Researcher: The target is a WbuC family cupin fold metalloprotein from Gammaproteobacteria. Its site presents strand edges whose backbones need hydrogen-bond partners, beside a mix of greasy and charged side chains. How does a 67-residue minibinder satisfy both?

Target sequence: MIWINHAAPGTYVRPHRHPHTFELLLPLRGRFVVLNFDDRGTVTHRAILGETCTVLEMAAGTWHAVLSLDTGGIIFEVKHGGYQPVAADDYAHWAPAEGEPGTTELMAWYAQAQVGDSTFAV

Starting binder: QDEIKPYKIRVNFKNEETNKKYELIIYLIILIDKNGDITVLDLIIYIKPEDGDPDKLNFLVQIKIFQ

Computed backbone of the complex, before any changes:
Amino acid sequence: MIWINHAAPGTYVRPHRHPHTFELLLPLRGRFVVLNFDDRGTVTHRAILGETCTVLEMAAGTWHAVLSLDTGGIIFEVKHGGYQPVAADDYAHWAPAEGEPGTTELMAWYAQAQVGDSTFAV
Amino acid sequence: QDEIKPYKIRVNFKNEETNKKYELIIYLIILIDKNGDITVLDLIIYIKPEDGDPDKLNFLVQIKIFQ
């Protein structure tokens, strides 16, 4: 099943995980920062998709966030299994929910965050 | 102008929960029109499970457009 989804520029998606599946990301247009985190919100991996023909695979249960860097960005995503909504416990409690204060600041931080950085330690 | 973009993606990965290994070969052809709208012209996912049971694998495919 193929779903085509649109996001407004600067749309915040709370960092989350998929405990039952890997996630494959491929940039079709534009560039994306993809951050992985440990359970505490410390960055464990950083990739910029779309500067080369880069494919990123994330193991099941990996905490992650995606930031679109360019207008009109398009990302192709593959997961194993059918549609499964993210459970409440699979959203990162160390990050604000959508619509809460701090989301704009967190997204700005994504653009520059490096491995070893934490959202709340600095 | 409209653009037709073909992709062939080969990825090897391991499911950490089951320790099963997979090879995916993805053939994707998209049309991106001048307005930025996407049409999927072709999509084929070829799967090589190391243990020989590819028909049990289901995949969710999403295209996310950031406007």

Modeller: All the structures and binding outcomes here are computed rather than measured. The binder's fourth strand lies between two target strands, making backbone hydrogen bonds along Met1 to Ala7 on one side and Gly72 to Gly81 on the other. Its other three strands add mostly hydrophobic contacts. This starting design is the current lead.

Researcher: The first round makes I65F and F66I in the fourth strand. What happens?

Modeller: Predicted affinity falls sharply. In the lead, binder Ile65 rests against target His6 and Ile74, while binder Phe66 nestles among target Ala7, Phe32, Ser68 and Gly73. The variant cannot be placed reliably. Since the swap preserves overall composition, shape probably matters at one or both positions.

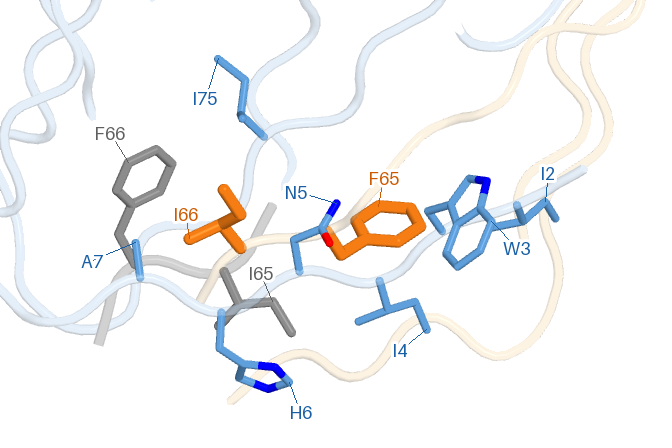
I65F and F66I are overlaid on the earlier pose near target His6, Ala7 and Ile75, with old side chains gray, new ones orange and target residues blue. Dashes in these pictures mark polar contacts in a single prediction; the text goes by what most predictions agree on, which may be fewer bonds.

Researcher: What about E17G, in a loop, with V40S in the third strand?

Modeller: The pair is far inferior by the score, and its binding mode is uncertain. Binder Glu17 has no steady partner, whereas Val40 touches target Ile2. Serine may give up that hydrophobic contact, and glycine may loosen the loop, but their effects cannot be separated.

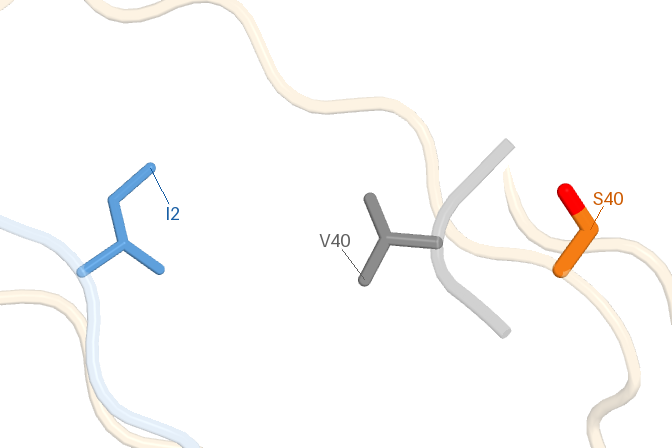
V40S is shown beside target Ile2.

Researcher: And L57Y, in the loop before the fourth strand, with I65S?

Modeller: Predicted affinity is much lower. Binder Leu57 originally lies against target His80, but no dependable structure shows where tyrosine goes. A small, polar serine would probably cover target His6 and Ile74 poorly, though either substitution could be responsible.

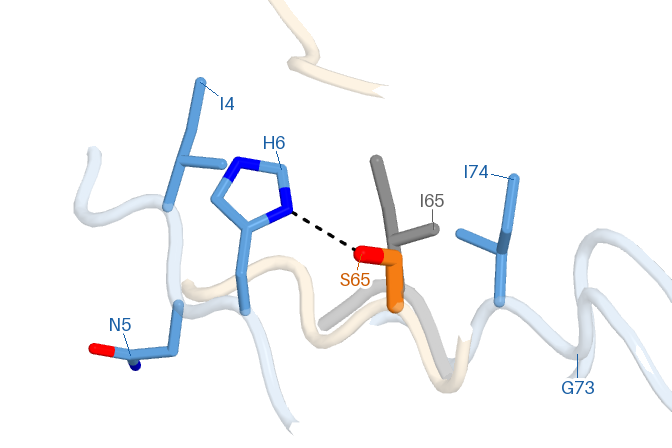
I65S appears with target Asn5, His6 and Ile74.

Researcher: How do Y7W in the first strand and N58Q in a loop fare?

Modeller: They are predicted to weaken binding. Binder Trp7 still contacts target Leu26 and Leu28, but loses tyrosine's hydrogen bond to the backbone of that Leu28. Binder Gln58 keeps asparagine's contacts with target Gly81. The missing hydroxyl is thus a plausible cause, though it is not isolated.

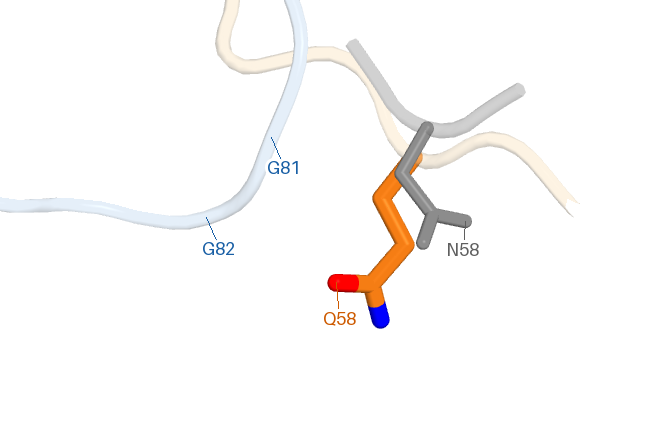
N58Q is drawn next to target Gly81 and Gly82.

Researcher: What comes of L60F and Q62R, both in the fourth strand?

Modeller: Predicted affinity rises, and this becomes the current lead. Binder Phe60 keeps leucine's backbone bonds and its contact with target Tyr83, and now also packs against target Trp3 and Lys79. Binder Arg62 trades glutamine's hydrogen bond to target Lys79 for a salt bridge with target Glu77, and lies along target Trp3 and Asn5.

There are costs: the arginine sits near the positive charge of target Lys79, binder Lys64 loses its own salt bridge to Glu77, and binder Val61 loses a backbone bond to target Met1. Together, the broader packing and new ion pair seem to outweigh them.

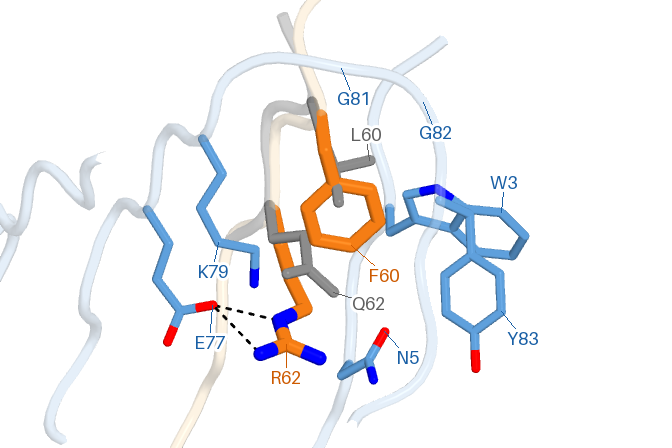
L60F and Q62R are shown among target Trp3, Asn5, Glu77, Lys79 and Tyr83.

Researcher: On that lead, what does F66M do alone?

Modeller: It is predicted to weaken binding greatly, leaving no trustworthy placement. Methionine is hydrophobic but flexible, and lacks a flat ring. This single substitution suggests that greasiness alone is not enough beside target Ala7 and Phe32.

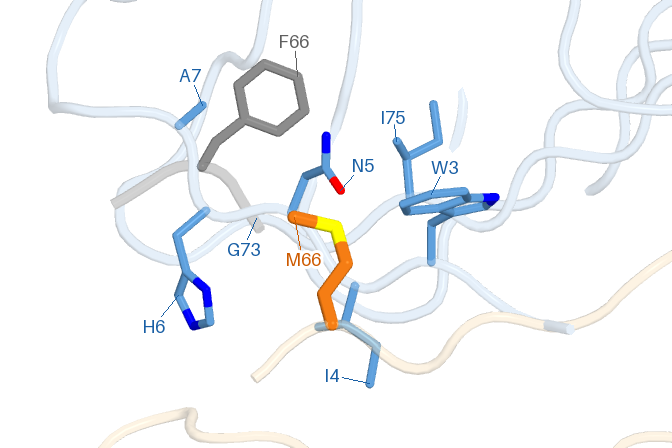
F66M is superimposed on the earlier pose near target Ala7, Gly73 and Ile75.

Researcher: And L57F together with F66I?

Modeller: Predicted affinity falls steeply, and the complex is poorly defined. Binder Leu57 only grazes target His80 in this lead, while Phe66 is well surrounded. Given the methionine result, losing the ring at 66 is the likelier cause.

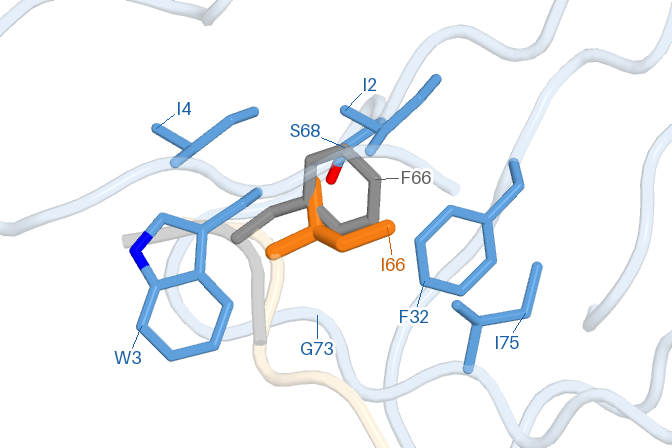
F66I is drawn with target Phe32, Ser68, Gly73 and Ile75.

Researcher: This round pairs N12Q in the first strand with Q67A at the binder's tail. How does it compare?

Modeller: Predicted affinity is lower. Binder residue 12 hardly reaches target Glu57 in either form. Binder Ala67 keeps the backbone bond to target Ala7 and the contact with Pro9, but loses glutamine's contact with target His6. The shorter side chain may account for the decline.

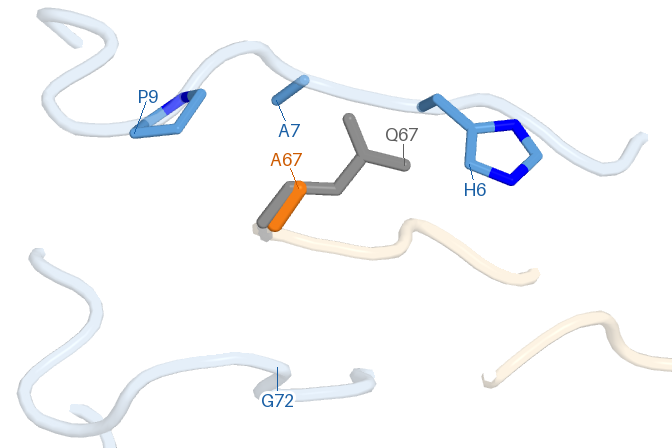
Q67A appears beside target His6, Ala7 and Pro9.

Researcher: What about K5F and F13T, both in the first strand?

Modeller: That variant is inferior by the score. Binder residue 5 merely shifts from brushing target Leu28 to brushing Arg29. Binder Thr13 gains a hydrogen bond to target Glu57 but gives up the ring's packing against target Phe22 and His80, and binder Tyr7, Ile9 and Val11 lose contacts too. The new polar bond apparently does not repay looser packing along the strand.

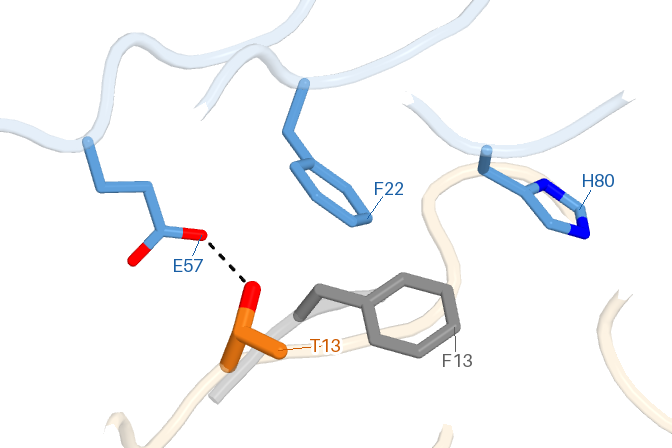
F13T is shown with target Phe22, Glu57 and His80.

Researcher: And N12T with V61Y, which is in the fourth strand?

Modeller: Predicted affinity is far lower, with no reliable bound arrangement. Binder Asn12 is peripheral, but Val61 sits against target Ile2 and Phe76. Tyrosine's bulk or its hydroxyl might be awkward there, although the threonine could also contribute.

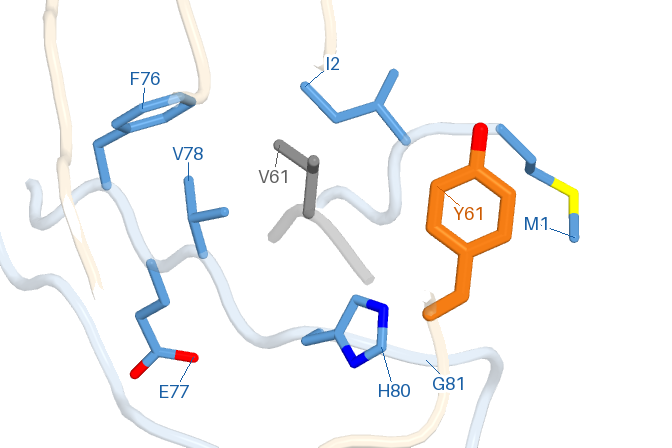
V61Y is overlaid on the earlier pose near target Ile2, Phe76 and Val78.

Researcher: How about V11Y in the first strand with V61F?

Modeller: Predicted affinity is about unchanged, so the lead stays. Binder Tyr11 keeps valine's contacts with target Leu24 and Glu57, adding target Phe22 and a hydrogen bond to Glu57. Binder Phe61 and Ile26 both gain target Val78. Meanwhile binder Tyr7, Phe13 and Leu28 lose contacts, perhaps cancelling the gains. A ring can fit at 61, so bulk alone is unlikely to explain the previous round.

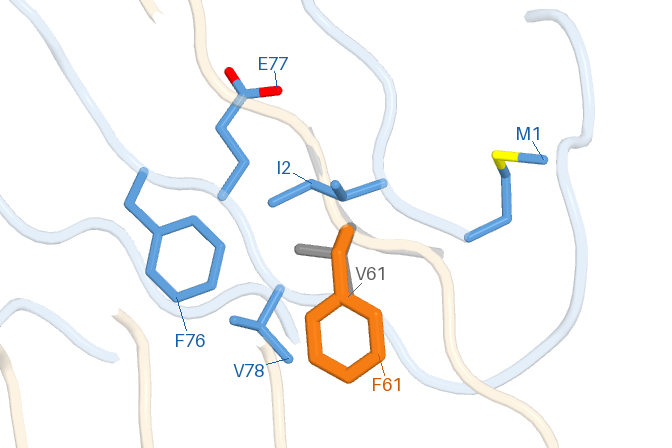
V61F is drawn among target Ile2, Phe76 and Val78.

Researcher: What happens with Y7R and the loop substitution E16R?

Modeller: They are predicted to weaken binding severely, and the variant has no convincing position on the target. In the lead, binder Tyr7 covers target Leu26 and Leu28, and binder Glu16 touches target His20 and Ala60. Putting a charge against the leucines, or reversing the loop's charge, could be to blame.

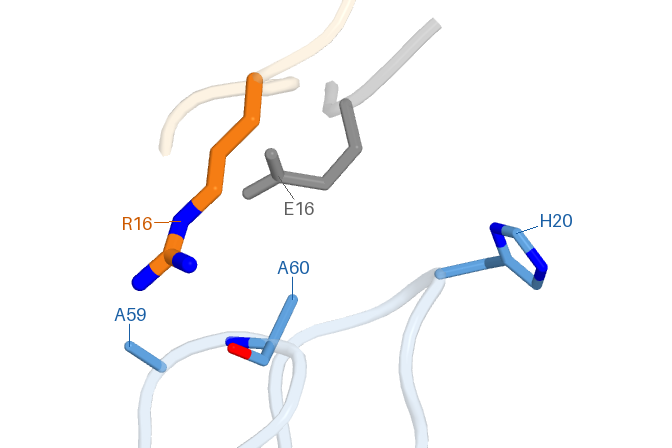
E16R is superimposed on the earlier pose beside target His20, Ala59 and Ala60.

Researcher: And N58E with V61F?

Modeller: Predicted affinity is higher, and both enter the current lead. Binder Glu58 keeps the backbone bond to target Gly81 and packs against Gly81 and Gly82, with no salt bridge. Binder Phe61 again extends beyond target Ile2 and Phe76 to Val78. Elsewhere, binder Ile9 gains target Leu24 and binder Ile26 shifts from target Phe76 to Val78, while binder Leu28 and Phe59 lose contacts. Fuller packing may explain the gain, but neither substitution appears alone, so the credit belongs to the pair.

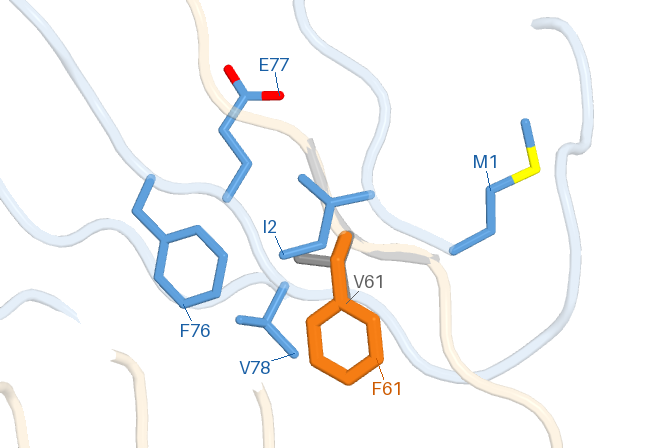
V61F is shown with target Met1, Ile2, Phe76 and Val78.

Researcher: What does V40I do by itself?

Modeller: It is far inferior by the score. Binder Ile40 touches target Ile2 just as valine does, so the contacts do not explain the drop. There may be little room for the extra carbon.

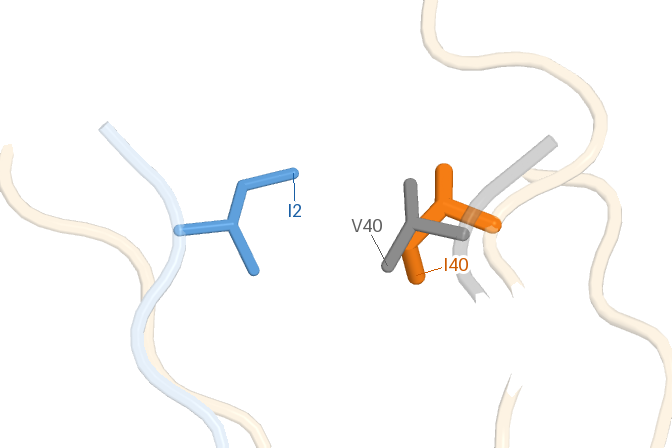
V40I appears next to target Ile2.

Researcher: And K64I, in the fourth strand?

Modeller: Predicted affinity rises, making this the current lead. Binder Lys64, without its earlier salt bridge, offers only backbone bonding to target Ile75. Isoleucine keeps that and also packs against Ile75, though binder Ile63 loses touch with target Phe76. A hydrophobic, beta-branched residue probably suits this strand position better than an unpaired charge.

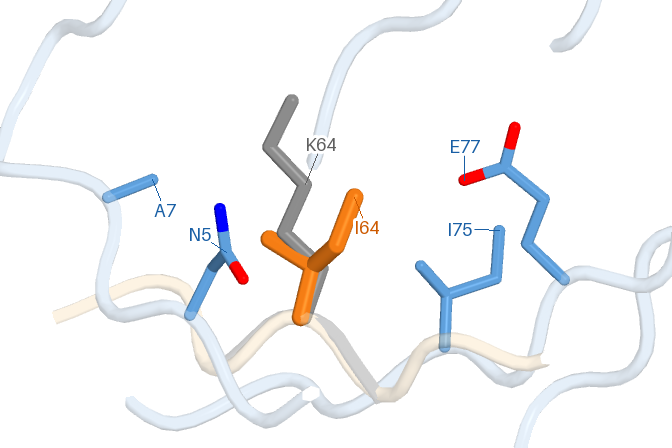
K64I is drawn with target Asn5, Ala7, Ile75 and Glu77.

Researcher: How do N12K and F66T fare?

Modeller: Predicted affinity falls a long way, and the binding geometry is unresolved. Binder Asn12 scarcely meets target Glu57, whereas small, polar threonine is unlikely to replace the ring lying against target Phe32. That reading agrees with the other substitutions at 66.

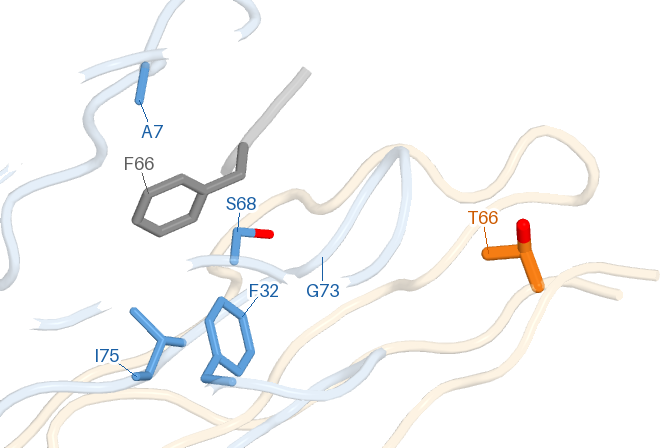
F66T is overlaid on the earlier pose among target Ala7, Phe32, Ser68 and Gly73.

Researcher: Which design is best overall?

Modeller: The one carrying N58E, L60F, V61F, Q62R and K64I. Its predicted affinity is far higher than the starting design's, and its interface is modelled with confidence.

Final binder: QDEIKPYKIRVNFKNEETNKKYELIIYLIILIDKNGDITVLDLIIYIKPEDGDPDKLEFFFRIIIFQ

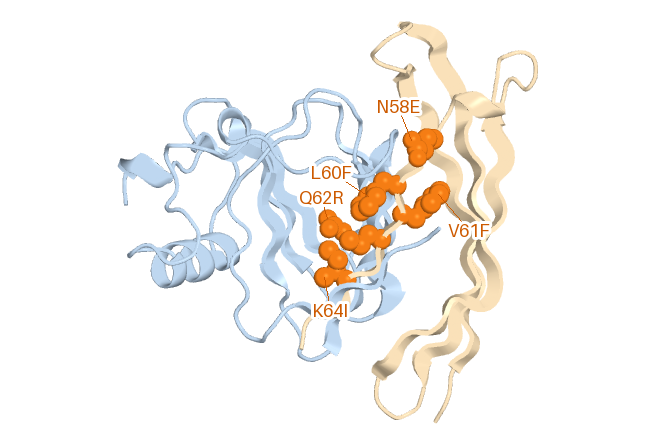
The whole final complex shows the target in pale blue and the binder in pale orange, with side chains that differ from the start as orange spheres.

Researcher: So what does this target want from a binder?

Modeller: The predictions favor a fourth strand hydrogen-bonded to the target along both edges, with side chains that fit closely. On the binder, that means phenylalanine at 66, isoleucine at 64 and 65, and two pairs supported only jointly: Phe60 with Arg62, near target Trp3 and Glu77, and Glu58 with Phe61, near target Gly81 and Val78 respectively. Around that strand, they favor keeping binder Tyr7 with its hydroxyl, aromatic Phe13, compact Val40 and the reach of Gln67.

The clearest things to avoid are removing the ring at binder position 66 and enlarging Val40, even to isoleucine. Paired substitutions also caution, less directly, against serine at 40 or 65, arginine at 7 or 16, and tyrosine at 61.